Binder variants against a GYD domain-containing protein from Amycolatopsis

Target, the GYD domain-containing protein: MPTYRVLVNGKFDHPDADTRARLMAGLDRHQAIGFTEDGLLTYSAHLGAFTFRVTLVGEEERDVLDEAELKVMELLDAKGYPYRDVAGKATCMDDIKIRRR

Starting binder: SQTFTVTLKDKNGKDRTFRVHVAPPDEKGLVWMQLENVQASVLDRVKAVGGDDADYSVMDFDFEGETYYLINVGTNPETARRIARAFGIDLNQ

A model of the two together, with the target as the first chain:
């Protein structure tokens, strides 16, 4: 069954002052860029956009995209972080070919 | 992963500071980079240097009346070094 790396971009949707303070308090913990099975959320001090990176296994690319998007939305909902414009991009790691220079 | 702070002057002579994050090559030899809080000119430079040798994921957002970009780049180590060097960063592999 293929392994995918899914990168999900999105925007914070007008977080209020209390939510912005909570996001800023977590900023140092959201700087890593890498793919894990649980997923990693990354965002900057502008609190405008975020990236979520997750490694998923699935038969179809569309299914892993849906799963990754649901994963980040559930994570954001649990923390009370408003979001919009969530969209993923999947790379099948079993078929990847790296260009040489 | 490594984090670098880059300061460049914009078209109005104002200093703009942004962060560049670079992960070490993964098991497939891919290097993932992120440039955060950047202006459009930085995006243009990243694409000019990386060309077809990199895969890009870009999100724009507004902050205090200006448009900023979050740039994710997936590429090979040599191309990652070239992109980093365009901003004064020396990746030591």

All structures and effects described here were computed, and none was confirmed by experiment.

Step 1. Asn37→His changed a residue in binder strand 3 that hydrogen-bonded to target Ser44 and His46. In its presence, predicted binding appeared unaffected, and the starting design remained the running best. Histidine kept the bond and packing to His46 but lost the bond to Ser44, suggesting that the latter was dispensable here.

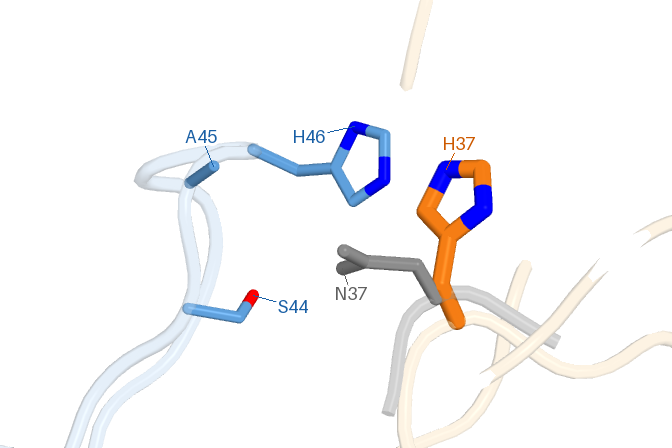
Asn37→His, with the old side chain in gray, the new one in orange, and target Ser44, Ala45 and His46 in blue. Here and below, any dashes link polar atoms that lie close in one sampled model; only those that persist from model to model count as bonds in the text.

Step 2. Val58→Phe enlarged a strand 4 residue that only grazed target Asn9. With this swap, the binder was predicted to bind much as before, and valine stayed. The ring also only brushed Asn9, so its extra bulk apparently added little to the interface.

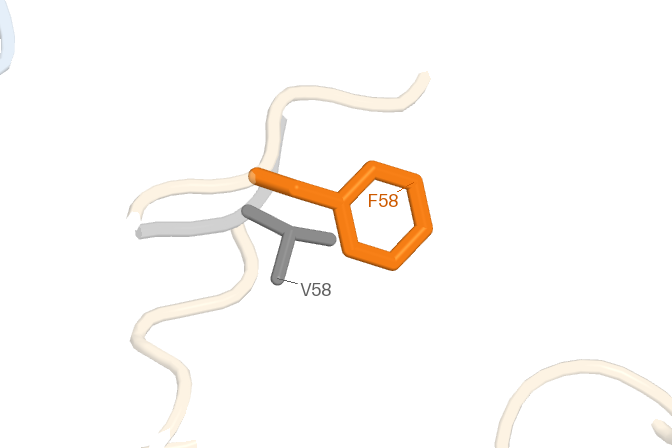
Val58→Phe, with no target residue near enough to be drawn.

Step 3. Phe61→Tyr added a hydroxyl to a strand 4 ring that lay against target His46, Gly48 and Ala49. The swap greatly improved predicted binding and entered the running best. Tyrosine preserved the packing and added a hydrogen bond to His46. The gain probably came from giving that polar side chain a partner without disturbing the fit of the ring.

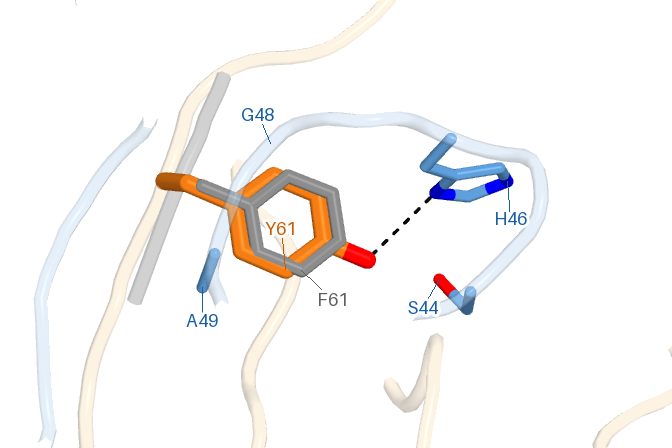
Phe61→Tyr beside target Ser44, His46, Gly48 and Ala49.

Step 4. Asn37→Asp + Met59→Ser altered the binder's partner for target Ser44 and His46, along with a strand 4 methionine covering target Asn9, Gly10 and Lys11. With both present, modelled binding appeared enhanced, and the pair was carried forward. Asp37 bonded to Ser44 and rested against His46, while Ser59 made little contact. A carboxylate may suit this polar target loop, but neither swap was tested alone.

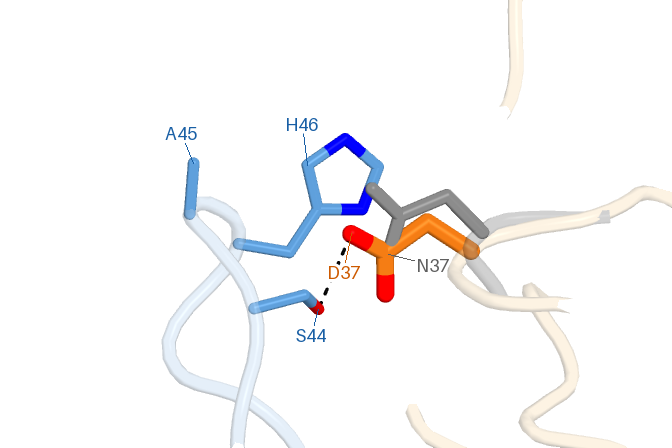
Asn37→Asp beside target Ser44, Ala45 and His46.

Step 5. Phe63→His replaced a strand 4 ring that leaned on target His46. The resulting binder was expected to bind about as readily as the running best, and the swap was not kept. Histidine packed against the same residue, suggesting that a smaller, more polar ring could serve here.

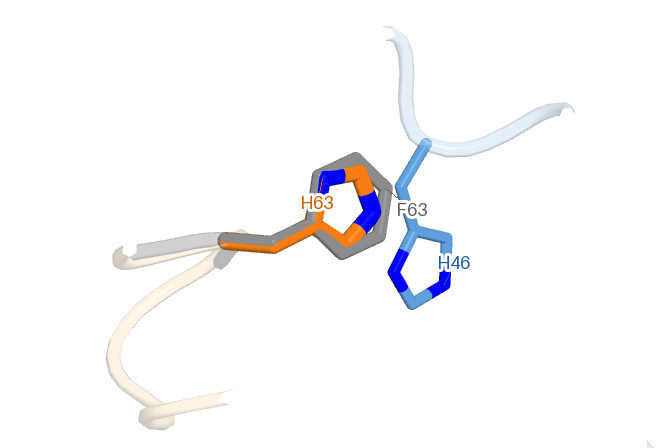
Phe63→His next to target His46.

Step 6. Trp32→Gln exchanged a bulky strand 3 residue in contact with target Phe35. The prediction indicated improved binding, and the variant became the running best. Glutamine still lay against Phe35, so the contacts did not explain the gain. A slimmer, more flexible side chain may have let the surfaces settle together more easily.

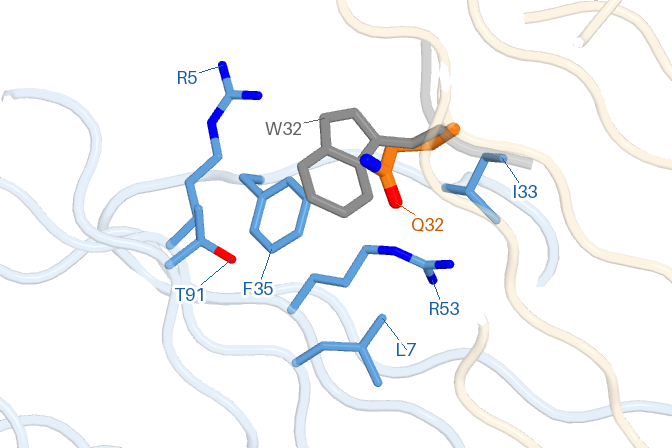
Trp32→Gln among target Arg5, Leu7, Ile33, Phe35, Arg53 and Thr91.

Step 7. Asp26→Glu + Phe63→Asp + Glu78→Asp changed a loop residue salt-bridged to target Arg5, a ring against target His46, and a helix 2 residue then without steady contact. In their presence, predicted binding appeared greatly diminished, and all were discarded. The binder could not be placed reliably, leaving its contacts unknown. Trading the ring at 63 for a short charged group was a plausible cause, though not separable from the others.

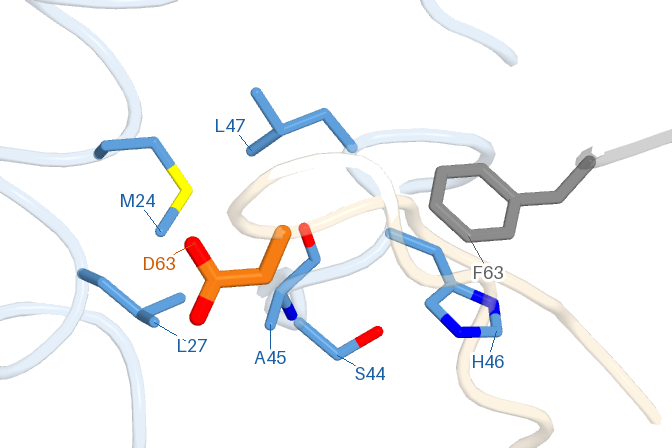
Phe63→Asp laid onto the earlier design's pose, near target Met24, Leu27 and Ser44 to Leu47.

Step 8. Asp53→Ala removed a charge from a binder loop that scarcely reached target Arg99. The binder was predicted to bind as before, and the running best stood. Alanine had no stable partner and, although contacts shifted elsewhere, the position seemed peripheral.

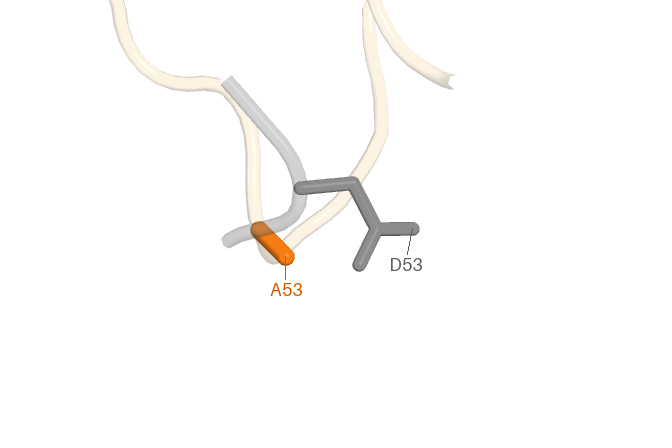
Asp53→Ala, with the old binder laid onto the new pose and no target residue close enough to draw.

Step 9. Arg19→Asn + Asp53→Gln replaced a strand 2 residue and the same loop residue, in marginal contact with target Gln31 and Arg99, respectively. The pair made little difference to computed binding and was not retained. Asn19 stayed at the fringe of Gln31, and Gln53 found no lasting partner, consistent with neither original charge contributing much.

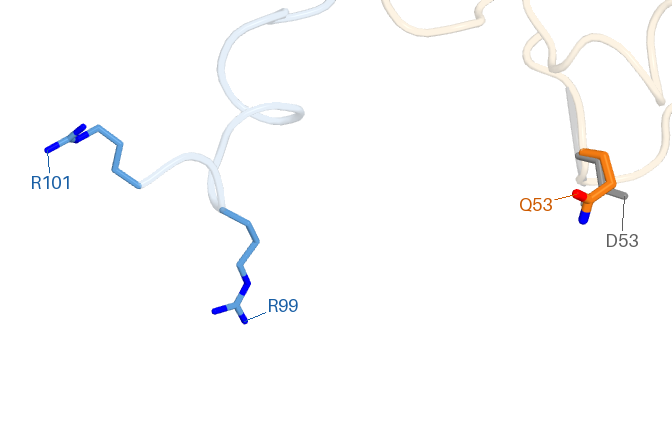
Asp53→Gln near target Arg99 and Arg101.

Step 10. Glu36→Gln + Asp53→Lys + Ser59→Met changed a strand 3 residue lying against target Ser44, the loop residue near target Arg99, and a serine that skimmed target Asn9 and Ala49. With these swaps, predicted binding appeared enhanced, and all entered the running best. Gln36 added a hydrogen bond to target Gln31, the restored Met59 spread over target Asn9, Gly10, Lys11 and Ala49, and Lys53 made no steady contact. Either the bond or the fuller packing could have helped, but their shares were unresolved.

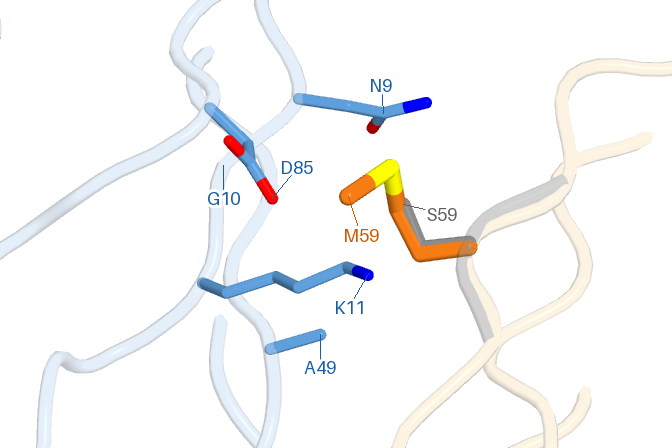
Ser59→Met among target Asn9, Gly10, Lys11, Ala49 and Asp85.

Step 11. Gly29→Lys + Ala54→Met enlarged two binder loop residues, neither in regular contact with the target. This binder was predicted to bind far less readily and was set aside. No dependable model of the complex emerged. Glycine permits backbone angles that other residues disfavor, so Lys29 may have strained its loop, although crowding by Met54 was also possible.

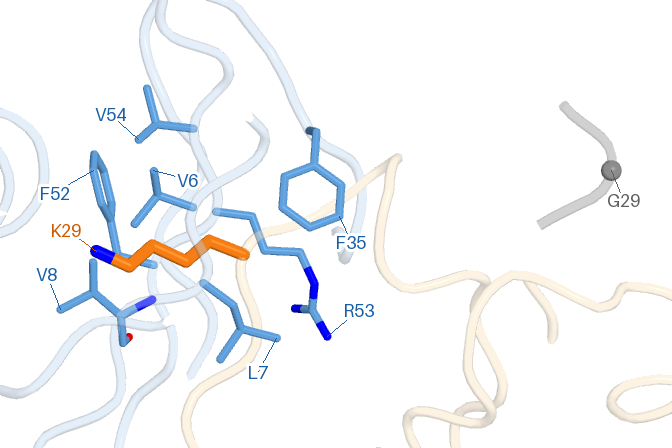
Gly29→Lys laid onto the earlier design's pose, near target Val6 to Val8, Phe35 and Phe52 to Val54.

Step 12. His21→Leu + Ser57→Asp replaced a strand 2 residue that bonded to target Gln31 and touched Ile33, and a strand 4 serine bonded to target Asn9. The swaps left predicted binding about level and were not adopted. Leu21 kept the packing without the bond, while Asp57 held Asn9 and formed a salt bridge with target Lys89. Gains and losses may have cancelled.

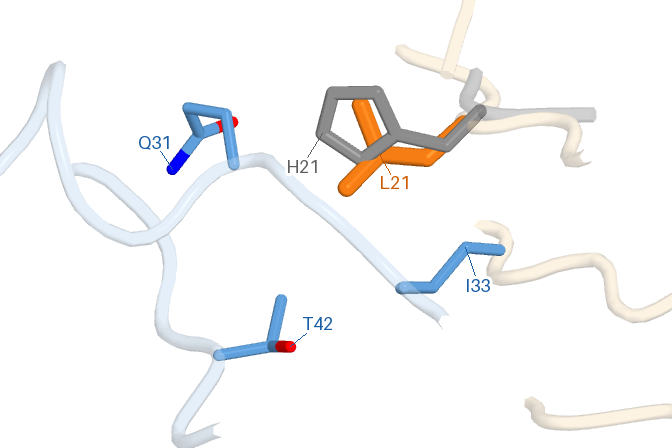
His21→Leu beside target Gln31, Ile33 and Thr42.

Step 13. Ala23→Thr + Lys53→Arg + Asn76→Met altered three binder loop residues, of which only Ala23 had a steady partner, target Ile33. In their presence, modelled binding appeared sharply diminished, and none was kept. Thr23 still met Ile33 and the other two remained unengaged, so the local contacts offered no explanation. Elsewhere, binder Lys28, Gln36 and Asp37 lost contacts with target Ile96, Gln31 and Ala45, respectively, perhaps reflecting a shift in how the binder sat.

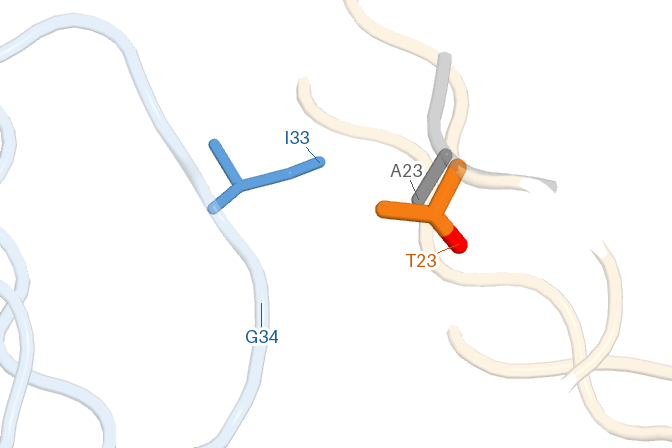
Ala23→Thr next to target Ile33 and Gly34.

Step 14. Met59→Ser + Tyr61→Gln replaced the methionine spanning target Asn9 to Lys11 and Ala49, and the ring against target His46, Gly48 and Ala49. The binder was now expected to bind much less readily, and the running best was unchanged. Ser59 hydrogen-bonded to Asn9 and Gln61 to the backbone of Gly48 and Ala49, but the methionine packing and the link from 61 to His46 were gone. Since Ser59 had been tolerated in step 4, loss of the ring seemed the likelier cause, though it was not isolated.

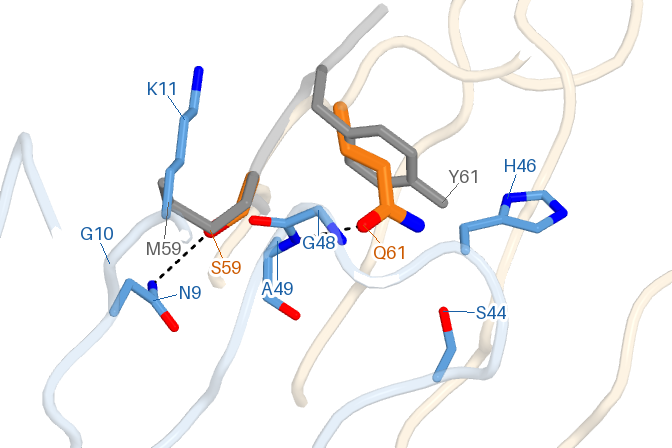
Met59→Ser + Tyr61→Gln with target Asn9 to Lys11, Ser44, His46, Gly48 and Ala49.

Step 15. Met33→Arg placed a charge in binder strand 3, where methionine had only glancing contact with target Ile33 and Arg53. The swap severely impaired predicted binding and was dropped. The bound arrangement was too uncertain to assign contacts. Arginine may have been repelled by target Arg53, or may have disrupted the binder's own packing.

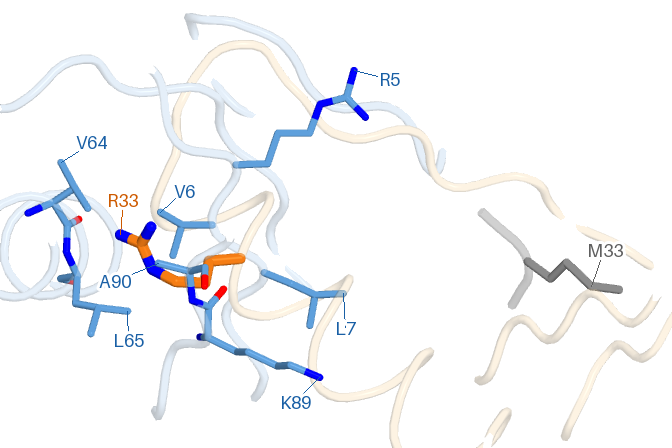
Met33→Arg laid onto the earlier design's pose, near target Arg5 to Leu7, Val64, Leu65, Lys89 and Ala90.

Step 16. Arg19→Ser + Gln36→Glu + Ser57→Trp changed two residues then hydrogen-bonded to target Gln31 and one bonded to target Asn9. With these in place, computed binding appeared unaffected, and they were not carried forward. Trp57 lay across target Leu7, Asn9 and Ala87 to Lys89, while the bonds to Gln31 disappeared, as did that between binder Tyr61 and target His46. Broader packing may have offset the polar losses.

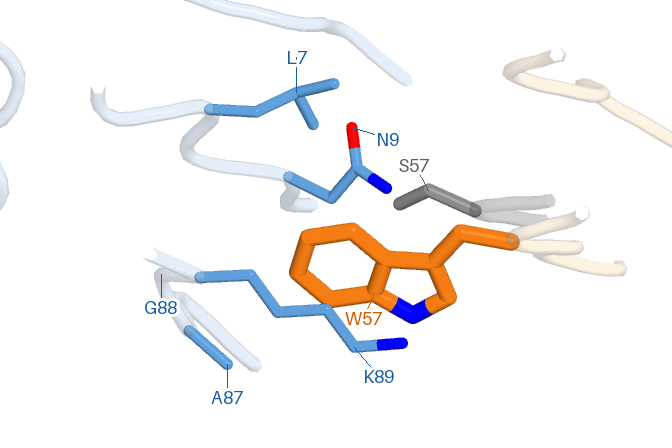
Ser57→Trp among target Leu7, Asn9, Ala87, Gly88 and Lys89.

Step 17. Tyr68→Ser shortened a strand 5 residue that rested on target His46. The binder was predicted to bind less readily, so tyrosine stayed. Serine hydrogen-bonded to His46 in place of the packing, and binder Tyr61 lost its own bond to that residue. A small polar group apparently could not replace a ring that helped enclose the histidine.

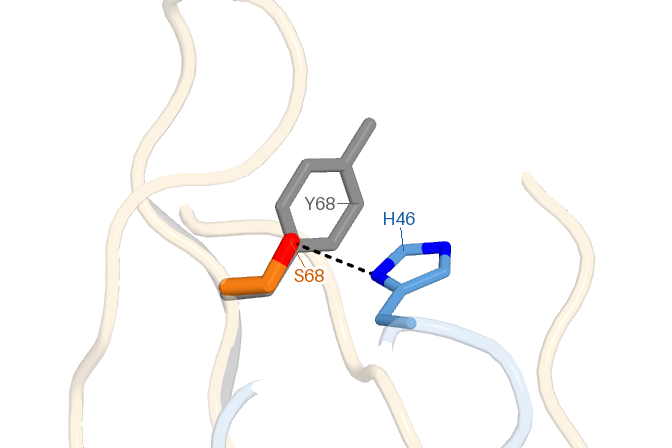
Tyr68→Ser next to target His46.

Step 18. Lys28→Tyr + Gly29→Ser + Met59→Ile changed a loop lysine lying against target Met93 and Ile96, its unengaged glycine neighbor, and the methionine over target Asn9 to Lys11 and Ala49. The combination greatly impaired predicted binding and was rejected. No trustworthy placement was obtained. As in step 11, Gly29 had been replaced, but the ring at 28 or the branched side chain at 59 could also have been responsible.

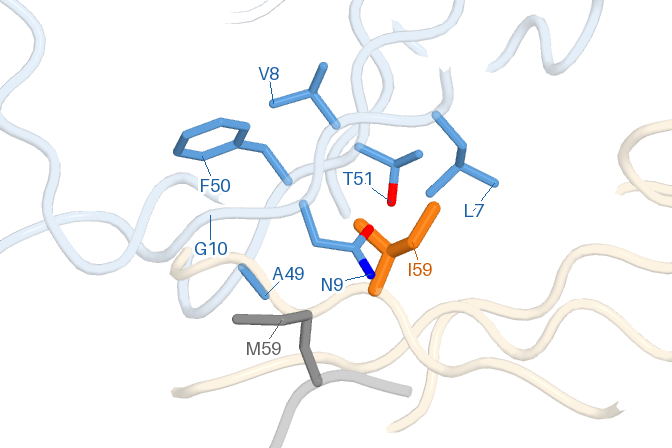
Met59→Ile laid onto the earlier design's pose, near target Leu7 to Gly10 and Ala49 to Thr51.

The best design overall was that of step 10, which was predicted to bind far better than the start. It carried Trp32→Gln + Glu36→Gln + Asn37→Asp + Asp53→Lys + Phe61→Tyr, with position 59 returned to methionine.

Final binder: SQTFTVTLKDKNGKDRTFRVHVAPPDEKGLVQMQLQDVQASVLDRVKAVGGDKADYSVMDYDFEGETYYLINVGTNPETARRIARAFGIDLNQ

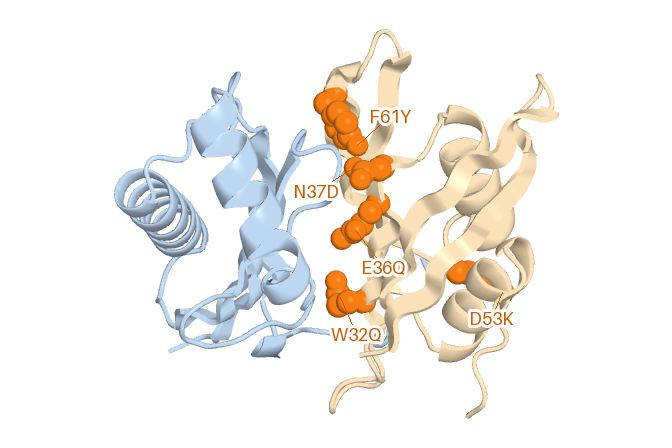
The final complex, with the target in pale blue, the binder in pale orange and side chains that differ from the start as orange spheres.

The predictions favored a binder that surrounded target His46 with rings: tyrosine at 61, able both to pack and to hydrogen-bond, tyrosine at 68, and phenylalanine or histidine at 63. Against target Phe35, they preferred glutamine to tryptophan at 32. Binder Asp37 at the target's Ser44 to His46 loop, Gln36 at target Gln31, and Met59 across target Asn9 to Lys11 were favored only as parts of combinations.

The rest of the modelled interface used acidic binder residues 26 and 27 against target Arg5, Lys28 and Leu30 against target Ile96, His21, Ala23 and Gln34 around target Ile33, and Asn72 bonded to target Asn9, Thr51 and Arg53. None of these was varied alone. Binder positions 19, 21, 53, 57 and 58 accepted quite different side chains with little net effect.

The predictions disfavored arginine at binder position 33 and serine at 68. Less certainly, because other swaps came with them, they also argued against replacing binder Gly29 or removing the rings at 61 and 63. Around target His46, they favored hydrogen bonds that added to aromatic packing over those that took its place.